# Mutating a nanobody against ThiS

The surface this nanobody covered on ThiS, a thiamine biosynthesis protein from Bermanella, was a patch of strands and neighbouring loops. Valine, alanine and leucine side chains made much of it hydrophobic, with polar residues alongside.

Target sequence: MTASSDQKIKIKIRVNGEEFATEQPALLIGILQEHVQKLDIDLEHCVIAVNQCLVHRHQYDEFELKDNDEVDILTAVVGG

Starting nanobody: EVQLVESGGGLVQAGGFLRLSCELRGSTFSLDNMAWFRQAPGKEREFVAGMLGVNIYAEFVKGRFTISRDNAKSTVYLQMSSLKPEDTAIYFCARPRLSGSFTLNGKDAYWGRGTQVTVSS

Predicted starting complex, target first:
Amino acid sequence: MTASSDQKIKIKIRVNGEEFATEQPALLIGILQEHVQKLDIDLEHCVIAVNQCLVHRHQYDEFELKDNDEVDILTAVVGG
Amino acid sequence: EVQLVESGGGLVQAGGFLRLSCELRGSTFSLDNMAWFRQAPGKEREFVAGMLGVNIYAEFVKGRFTISRDNAKSTVYLQMSSLKPEDTAIYFCARPRLSGSFTLNGKDAYWGRGTQVTVSS
């Protein structure tokens, strides 16, 4: 009954250049899972960067996103 | 046959500069999806920087290195500044073999033979 987390801070992030509204705490793994389903991609074959800094797979579930973070979901797609 | 040829390594004092080059030979492949890794003695190979649609860097780089390219020369560069002894390693250039796939451990990639960077204090 005495839930303490009713106040949520709303943030905007970018995922592959597109704005996405969400609420803190916004864990990277949650954002990735939402986008994986929409885009039908496989996270095991992606490279993830936040603000052009590589985030390793073992960090996804503890990486908190902040307002205005730029998330890049990168695949090693066609080089030519 | 596809070859990646690194050059530009050497001995440099702490605080110094080096520019590494990686020439892509034997193909008409674009320089998209090119990356630099490094391996220090007794350590696992680790990602340094990549051109993977955008330029991305490992956290330890902290703005000291810049990846770039010259398409006319089929060459990717790693401009290294403010070098530290802990940057001492063999630096490798890599490109994924398969389109639509890339792993940071270098599986299924073309690799160069590497170029040694030694930073003395």

All structures and binding outcomes here came from computation, not measurement. Residues are numbered sequentially along each chain, not by an antibody scheme.

At the start, the binder's CDR2 loop supplied most of the interface: V54 lay against target D72 and L74, I56 against target A49 and L74, and E59 against target C53, while Y57 hydrogen-bonded, backbone to backbone, with target Q52 and L54. Framework F47 and CDR3's L104 both met target L54, and CDR3's F102 met target V47. Each variant was made from the template, the best design up to that point, and every mutation was in the binder.

## Y57S + S99Y + S101I

Besides replacing Y57, this variant enlarged CDR3 serines: S99, which grazed target V77 and V78, and S101, which grazed target H45. What the combination did, basically, was reduce predicted binding. No reliable pose emerged, and the loss could not be assigned to any one mutation.

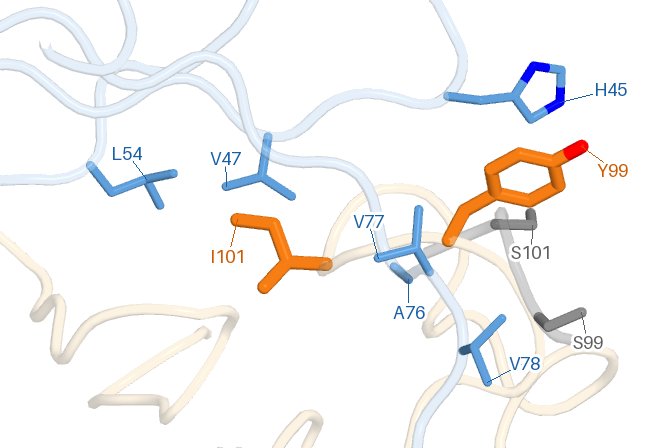
S99Y and S101I overlaid on the template's pose near target H45, V77 and V78, with old side chains gray, new ones orange and target residues blue. Each close-up shows one of several predicted models, with close polar atoms joined by dashes; the text goes by what most predictions agree on, which may be fewer bonds.

## Y57D + P96A

Y57, the backbone partner of target Q52 and L54, became aspartate, and CDR3's P96, which had no steady contact, became alanine. Predicted engagement of the target waned. The binder could not be placed with confidence, and either the new charge or a looser CDR3 might have contributed.

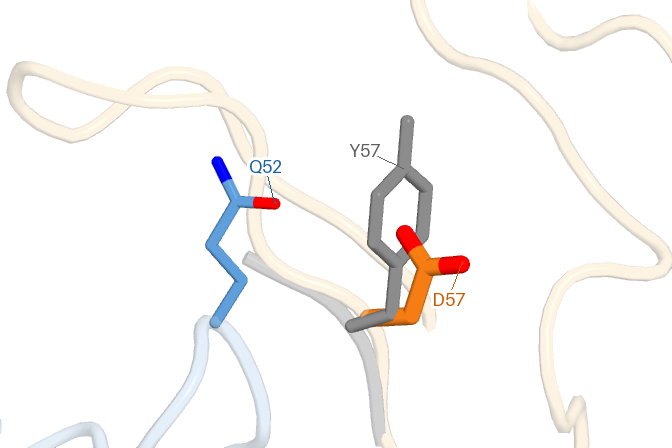
Y57D overlaid on the template's pose beside target Q52.

## S99T

S99T added a methyl group where serine had brushed target V77 and V78. Predicted binding held, and the template was kept. Threonine made no lasting contact, suggesting that the serine's light touch had been worth little.

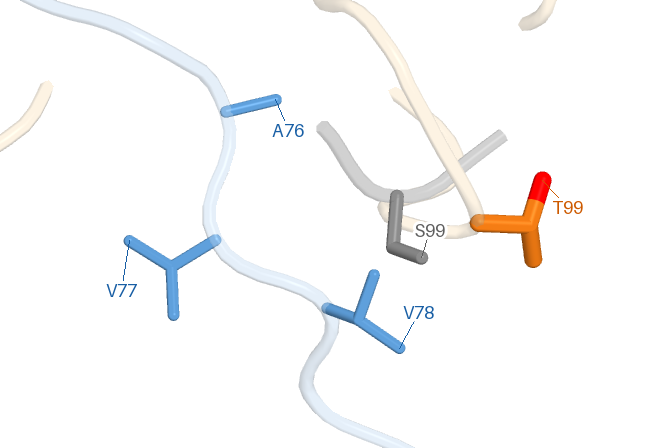
S99T with target A76, V77 and V78.

## I56R + P96Q + F102M

I56 had rested on target A49 and L74, and F102 on target V47, while P96 had no regular partner. Given these mutations, binding was expected to diminish. The pose became uncertain. Forcing a charged arginine onto a hydrophobic patch was a plausible cause, though it was not tested alone.

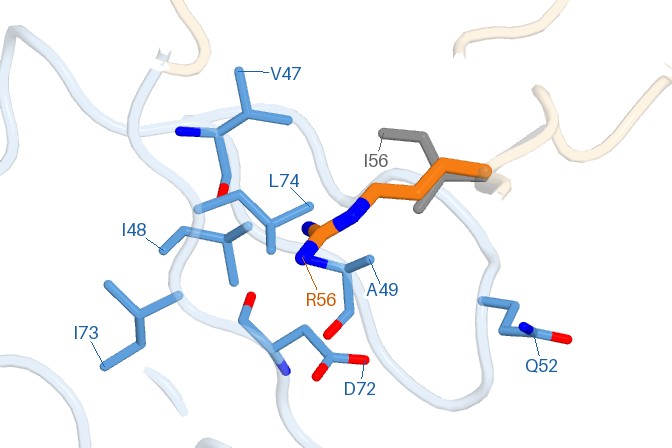
I56R overlaid on the template's pose near target V47, A49, D72 and L74.

## Y57S

Here only Y57 changed, putting a small serine where the backbone paired with target Q52 and L54. Expected binding was weaker than the template's, and no dependable pose was found. Serine can make the same backbone hydrogen bonds, so those contacts did not explain the loss. The tyrosine side chain may have held this stretch of CDR2 in position.

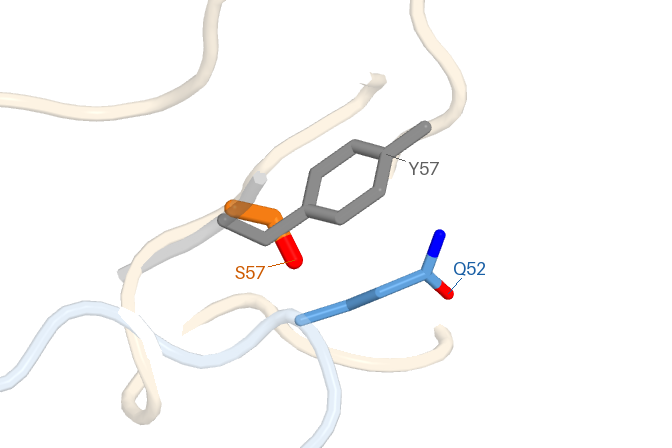
Y57S overlaid on the template's pose next to target Q52.

## A58F

In CDR2, A58 only just reached target C53, and this mutation gave it a large aromatic ring. The prediction was for a worse binder. With no trustworthy pose to inspect, one could only guess that the rigid, nonpolar ring fitted poorly beside the paired backbone.

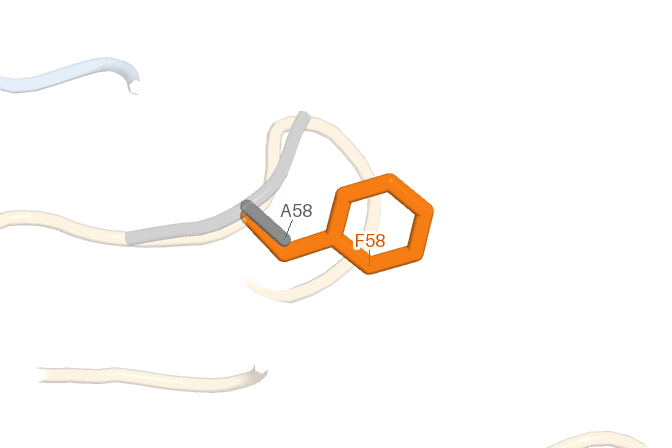
A58F, with no target residue close enough to be drawn.

## V54I + S101R

Binder V54, against target D72 and L74, grew by a carbon, and S101, in faint contact with target H45, became arginine. Predicted engagement intensified, and this variant became the template.

I54 kept the valine's partners, and R101 settled against target H45. The pose shifted, and binder F102 lost its contact with target V47. Either longer side chain might have filled space better, and this variant could not separate them.

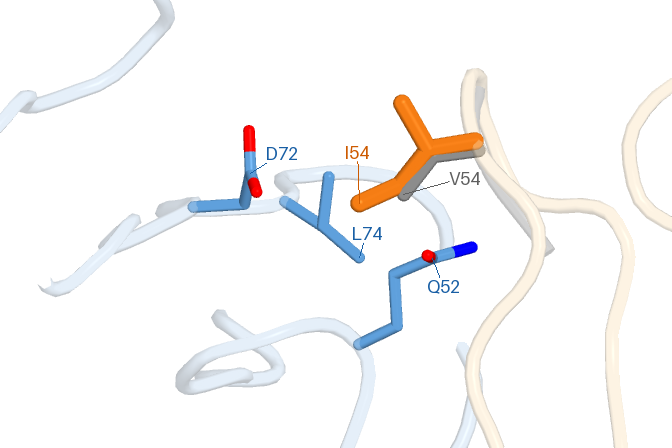
V54I with target Q52, D72 and L74.

## I56R + F102Y

In the new template, I56 lay against target A49, Q52 and L74, while F102 had no steady contact. With arginine and tyrosine in their places, predicted binding worsened greatly. No convincing pose remained. Both variants containing I56R had now lost, consistent with a need for a nonpolar residue there, although both had also changed binder F102.

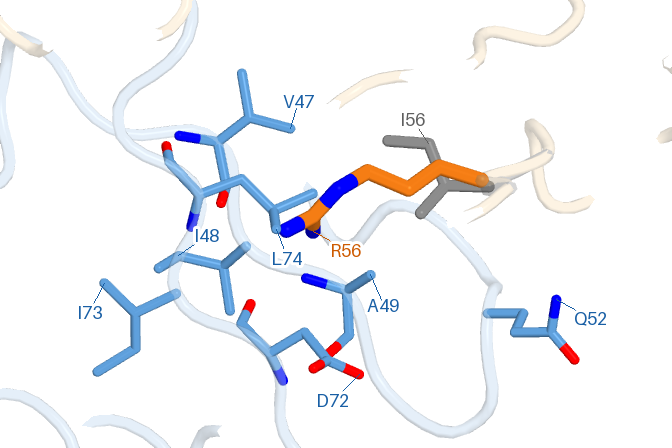
I56R overlaid on the template's pose among target A49, Q52, D72 and L74.

## A58E

A58, now skimming target C53 and L54, became glutamate. Given A58E, binding was expected to improve, and the mutation was carried forward.

E58 lay against target H56 and hydrogen-bonded to it. A carboxylate on a flexible side chain is well suited to accepting a hydrogen bond from histidine. Since phenylalanine had fared worse here, the gain probably reflected polar chemistry more than added size.

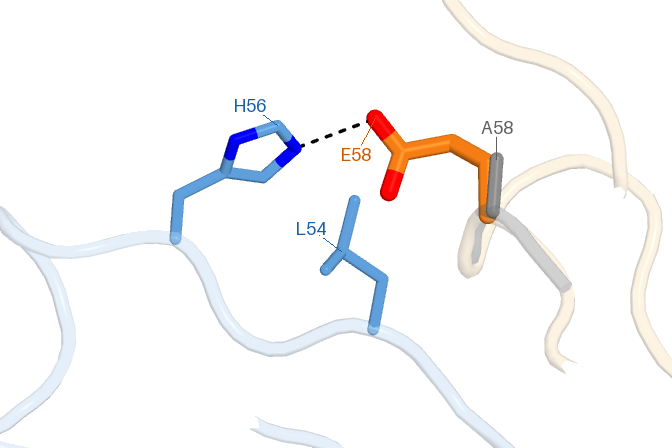
A58E with target L54 and H56.

## R101H

R101 leaned on target H45 and hydrogen-bonded to it, and this variant substituted the shorter histidine. Expected binding was on par with the template's. H101 merely brushed target A76, hinting that the arginine's interactions were dispensable.

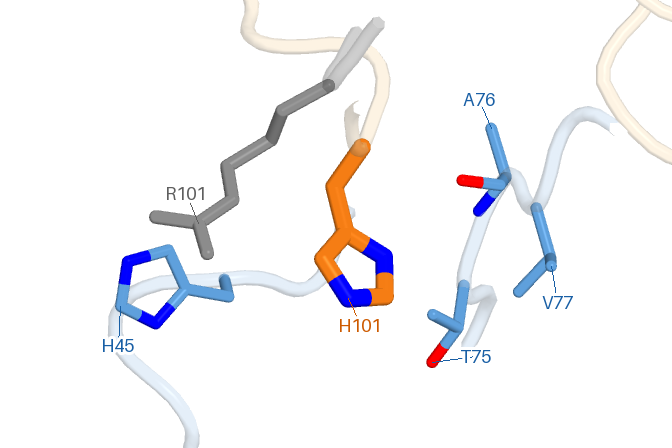
R101H with target H45, T75, A76 and V77.

## R101P

The same arginine, partner of target H45, was next replaced by proline, which restricts the backbone. This was predicted to be a roughly neutral change. P101 still rested against target H45 without the hydrogen bond, so the loop apparently tolerated both the restriction and the lost bond.

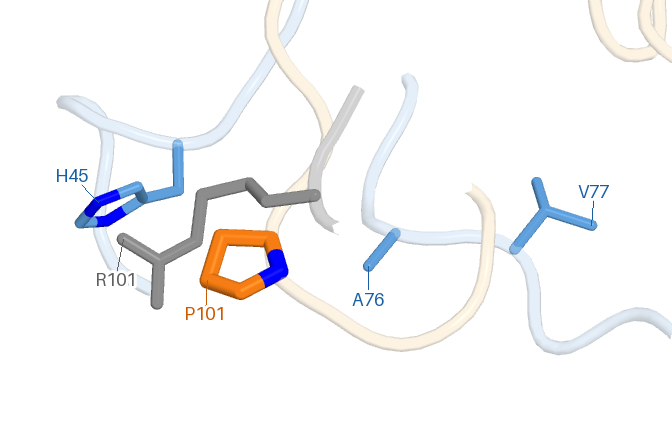
R101P with target H45, A76 and V77.

## R101S

R101S put the original serine back in place of the arginine bonded to target H45. Predicted engagement persisted about unchanged, and the template kept R101.

The pose shifted, and S101 had no stable contact. Exposed hydrogen bonds often add little because water competes for them, which may have applied here. The reversal also pointed to V54I as the likelier source of the earlier joint gain, though A58E had been added since.

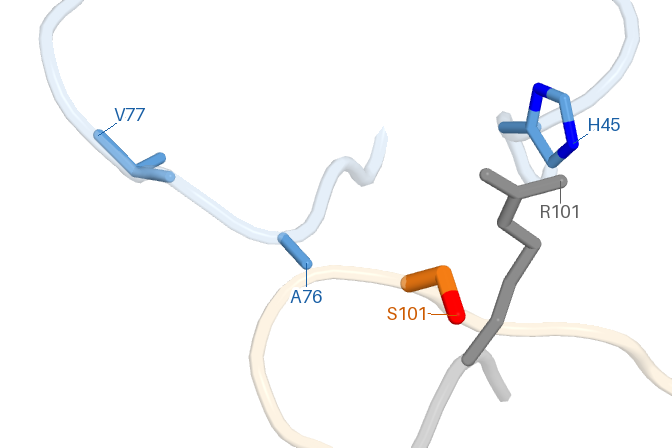
R101S with target H45, A76 and V77.

## Y57G

Y57G removed the entire side chain from the residue whose backbone bonded to target Q52 and L54. What it did was sharply reduce predicted binding. The binder had no well-defined placement. Losing the ring may have left CDR2 unsupported, with glycine's flexibility adding to the cost.

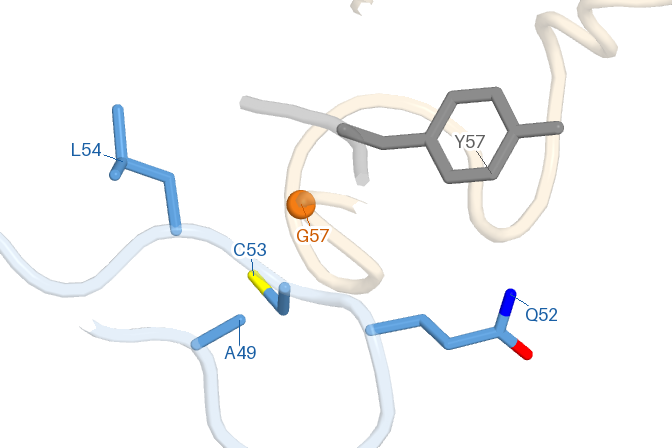
Y57G overlaid on the template's pose near target A49, Q52, C53 and L54.

## L104R

CDR3's L104, which sat against target L54, became arginine. Modelled engagement of the target waned. R104 found no steady partner, so the likely cost was the lost leucine-to-leucine contact, which had shielded nonpolar surface from water in a way that a charged side chain would not favor.

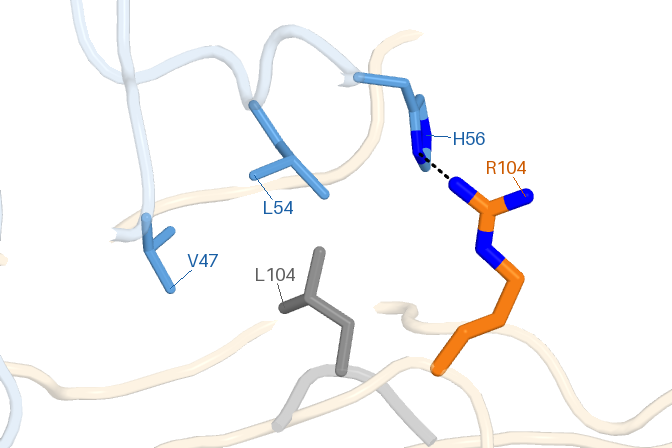
L104R with target V47, L54 and H56.

## L52V + Y57L

CDR2's L52, lightly touching target L74, was shortened, and Y57, paired with target Q52 and L54, became leucine. Predicted binding worsened greatly. No pose could be trusted. The result resembled the other losses at binder position 57, but L52V could have shared responsibility.

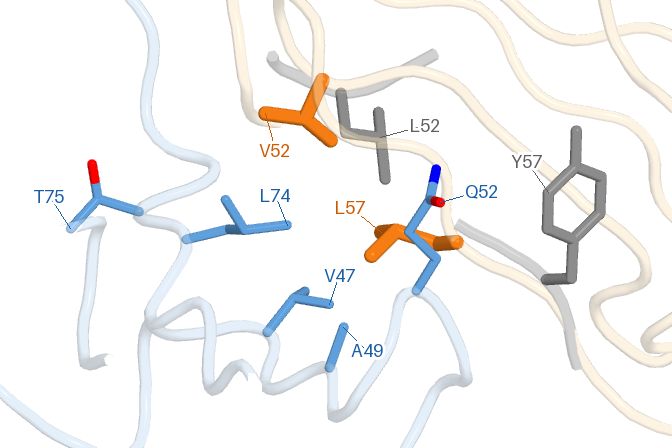
Y57L and L52V overlaid on the template's pose near target A49, Q52 and L74.

## Y57I

Y57I alone kept a sizeable hydrophobic side chain at the backbone pairing with target Q52 and L54. Given this mutation, expected binding was much diminished, and the pose was again unresolved. Hydrophobicity was apparently insufficient: tyrosine's flat ring, its hydroxyl or both seemed to matter.

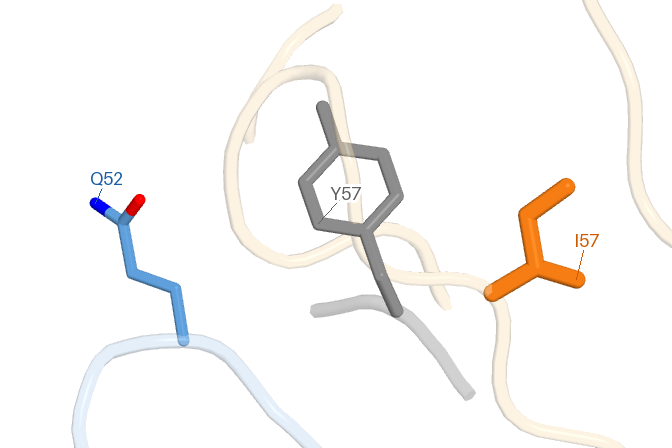
Y57I beside target Q52.

## I54V + N55F + L104T

Binder I54 had contacted target D72 and L74, neighbouring N55 had a backbone hydrogen bond to target Q52, and L104 lay on target L54. For this variant, expected binding was weaker than the template's.

V54 and F55 preserved their predecessors' contacts, whereas T104 lost steady touch with the target. That echoed L104R, although undoing V54I or introducing the phenylalanine could also have cost something.

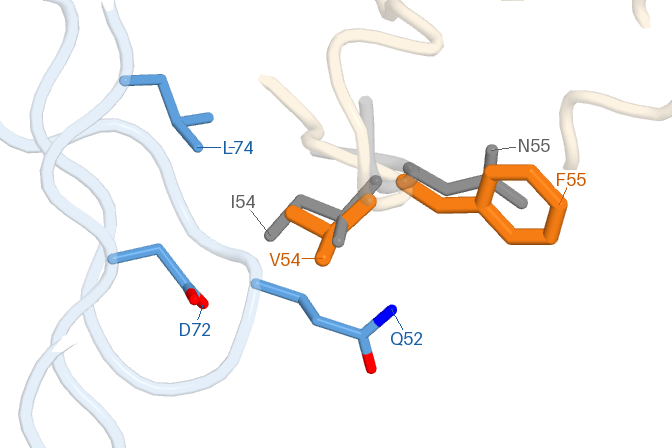
I54V and N55F with target Q52, D72 and L74.

## F29S + N33M + I56V

In CDR1, F29 had no steady contact and N33 grazed target V78, while CDR2's I56 rested on target A49 and L74. The prediction was for a better binder, and all these mutations entered the template.

S29 still had no regular partner, M33 brushed target A76 and V77, and V56 lay against target A49 and L54. Binder R101 lost its hydrogen bond to target H45, again suggesting that it mattered little. The smaller valine may have seated CDR2 differently, but the contacts did not clearly explain the gain, and none of these mutations was tested alone.

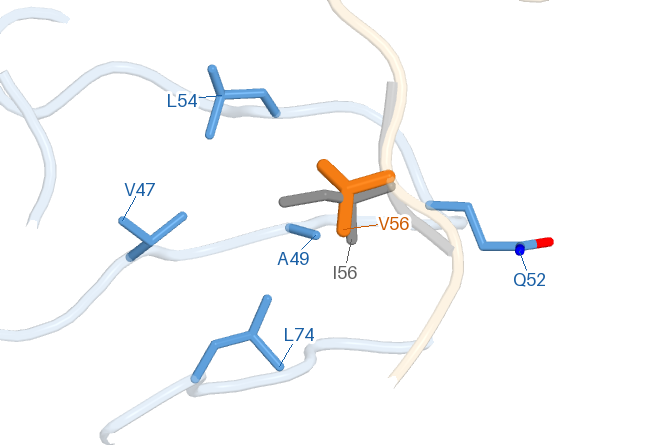
I56V with target V47, A49, Q52, L54 and L74.

## F29S + N33M + V54I + I56V + A58E + S101R

This last template was the best design overall: EVQLVESGGGLVQAGGFLRLSCELRGSTSSLDMMAWFRQAPGKEREFVAGMLGINVYEEFVKGRFTISRDNAKSTVYLQMSSLKPEDTAIYFCARPRLSGRFTLNGKDAYWGRGTQVTVSS

Its predicted binding was far better than the starting nanobody's, with moderate confidence in the modelled interface.

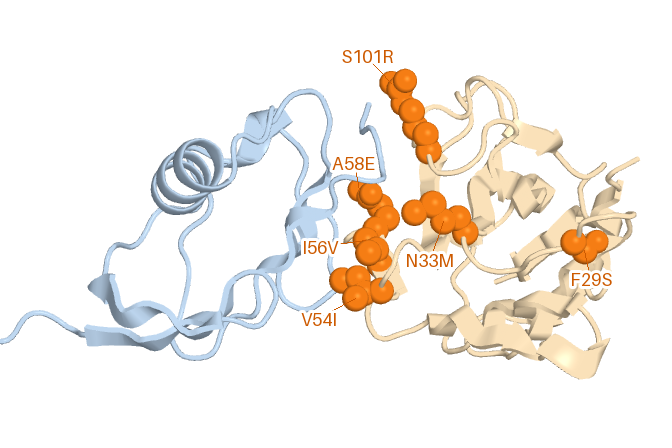
The final complex, with the target pale blue, the binder pale orange and side chains that differ from the start as orange spheres.

## What the predictions favored against ThiS

The favored interface combined backbone pairing with hydrophobic cover. In CDR2, Y57 paired with target Q52 and L54, while L52 covered target V77, I54 met target D72 and L74, and V56 met target A49 and L54. In CDR3, F102 ended up making backbone hydrogen bonds with target A76 and V78. Binder L104 did likewise with target V78 and lay against target V47, L54, V77 and G79. Binder F47 stayed on target L54, and binder E59 and K62 contacted target C53.

On the binder, the predictions favored tyrosine at 57, branched nonpolar residues at 54 and 56, leucine at 104, and glutamate at 58 to reach target H56. Position 101 tolerated very different side chains. The predictions argued against phenylalanine at 58, polar or charged residues at 104, probably arginine at 56, and, most consistently, replacing Y57, even though its modelled hydrogen bonds ran through the backbone.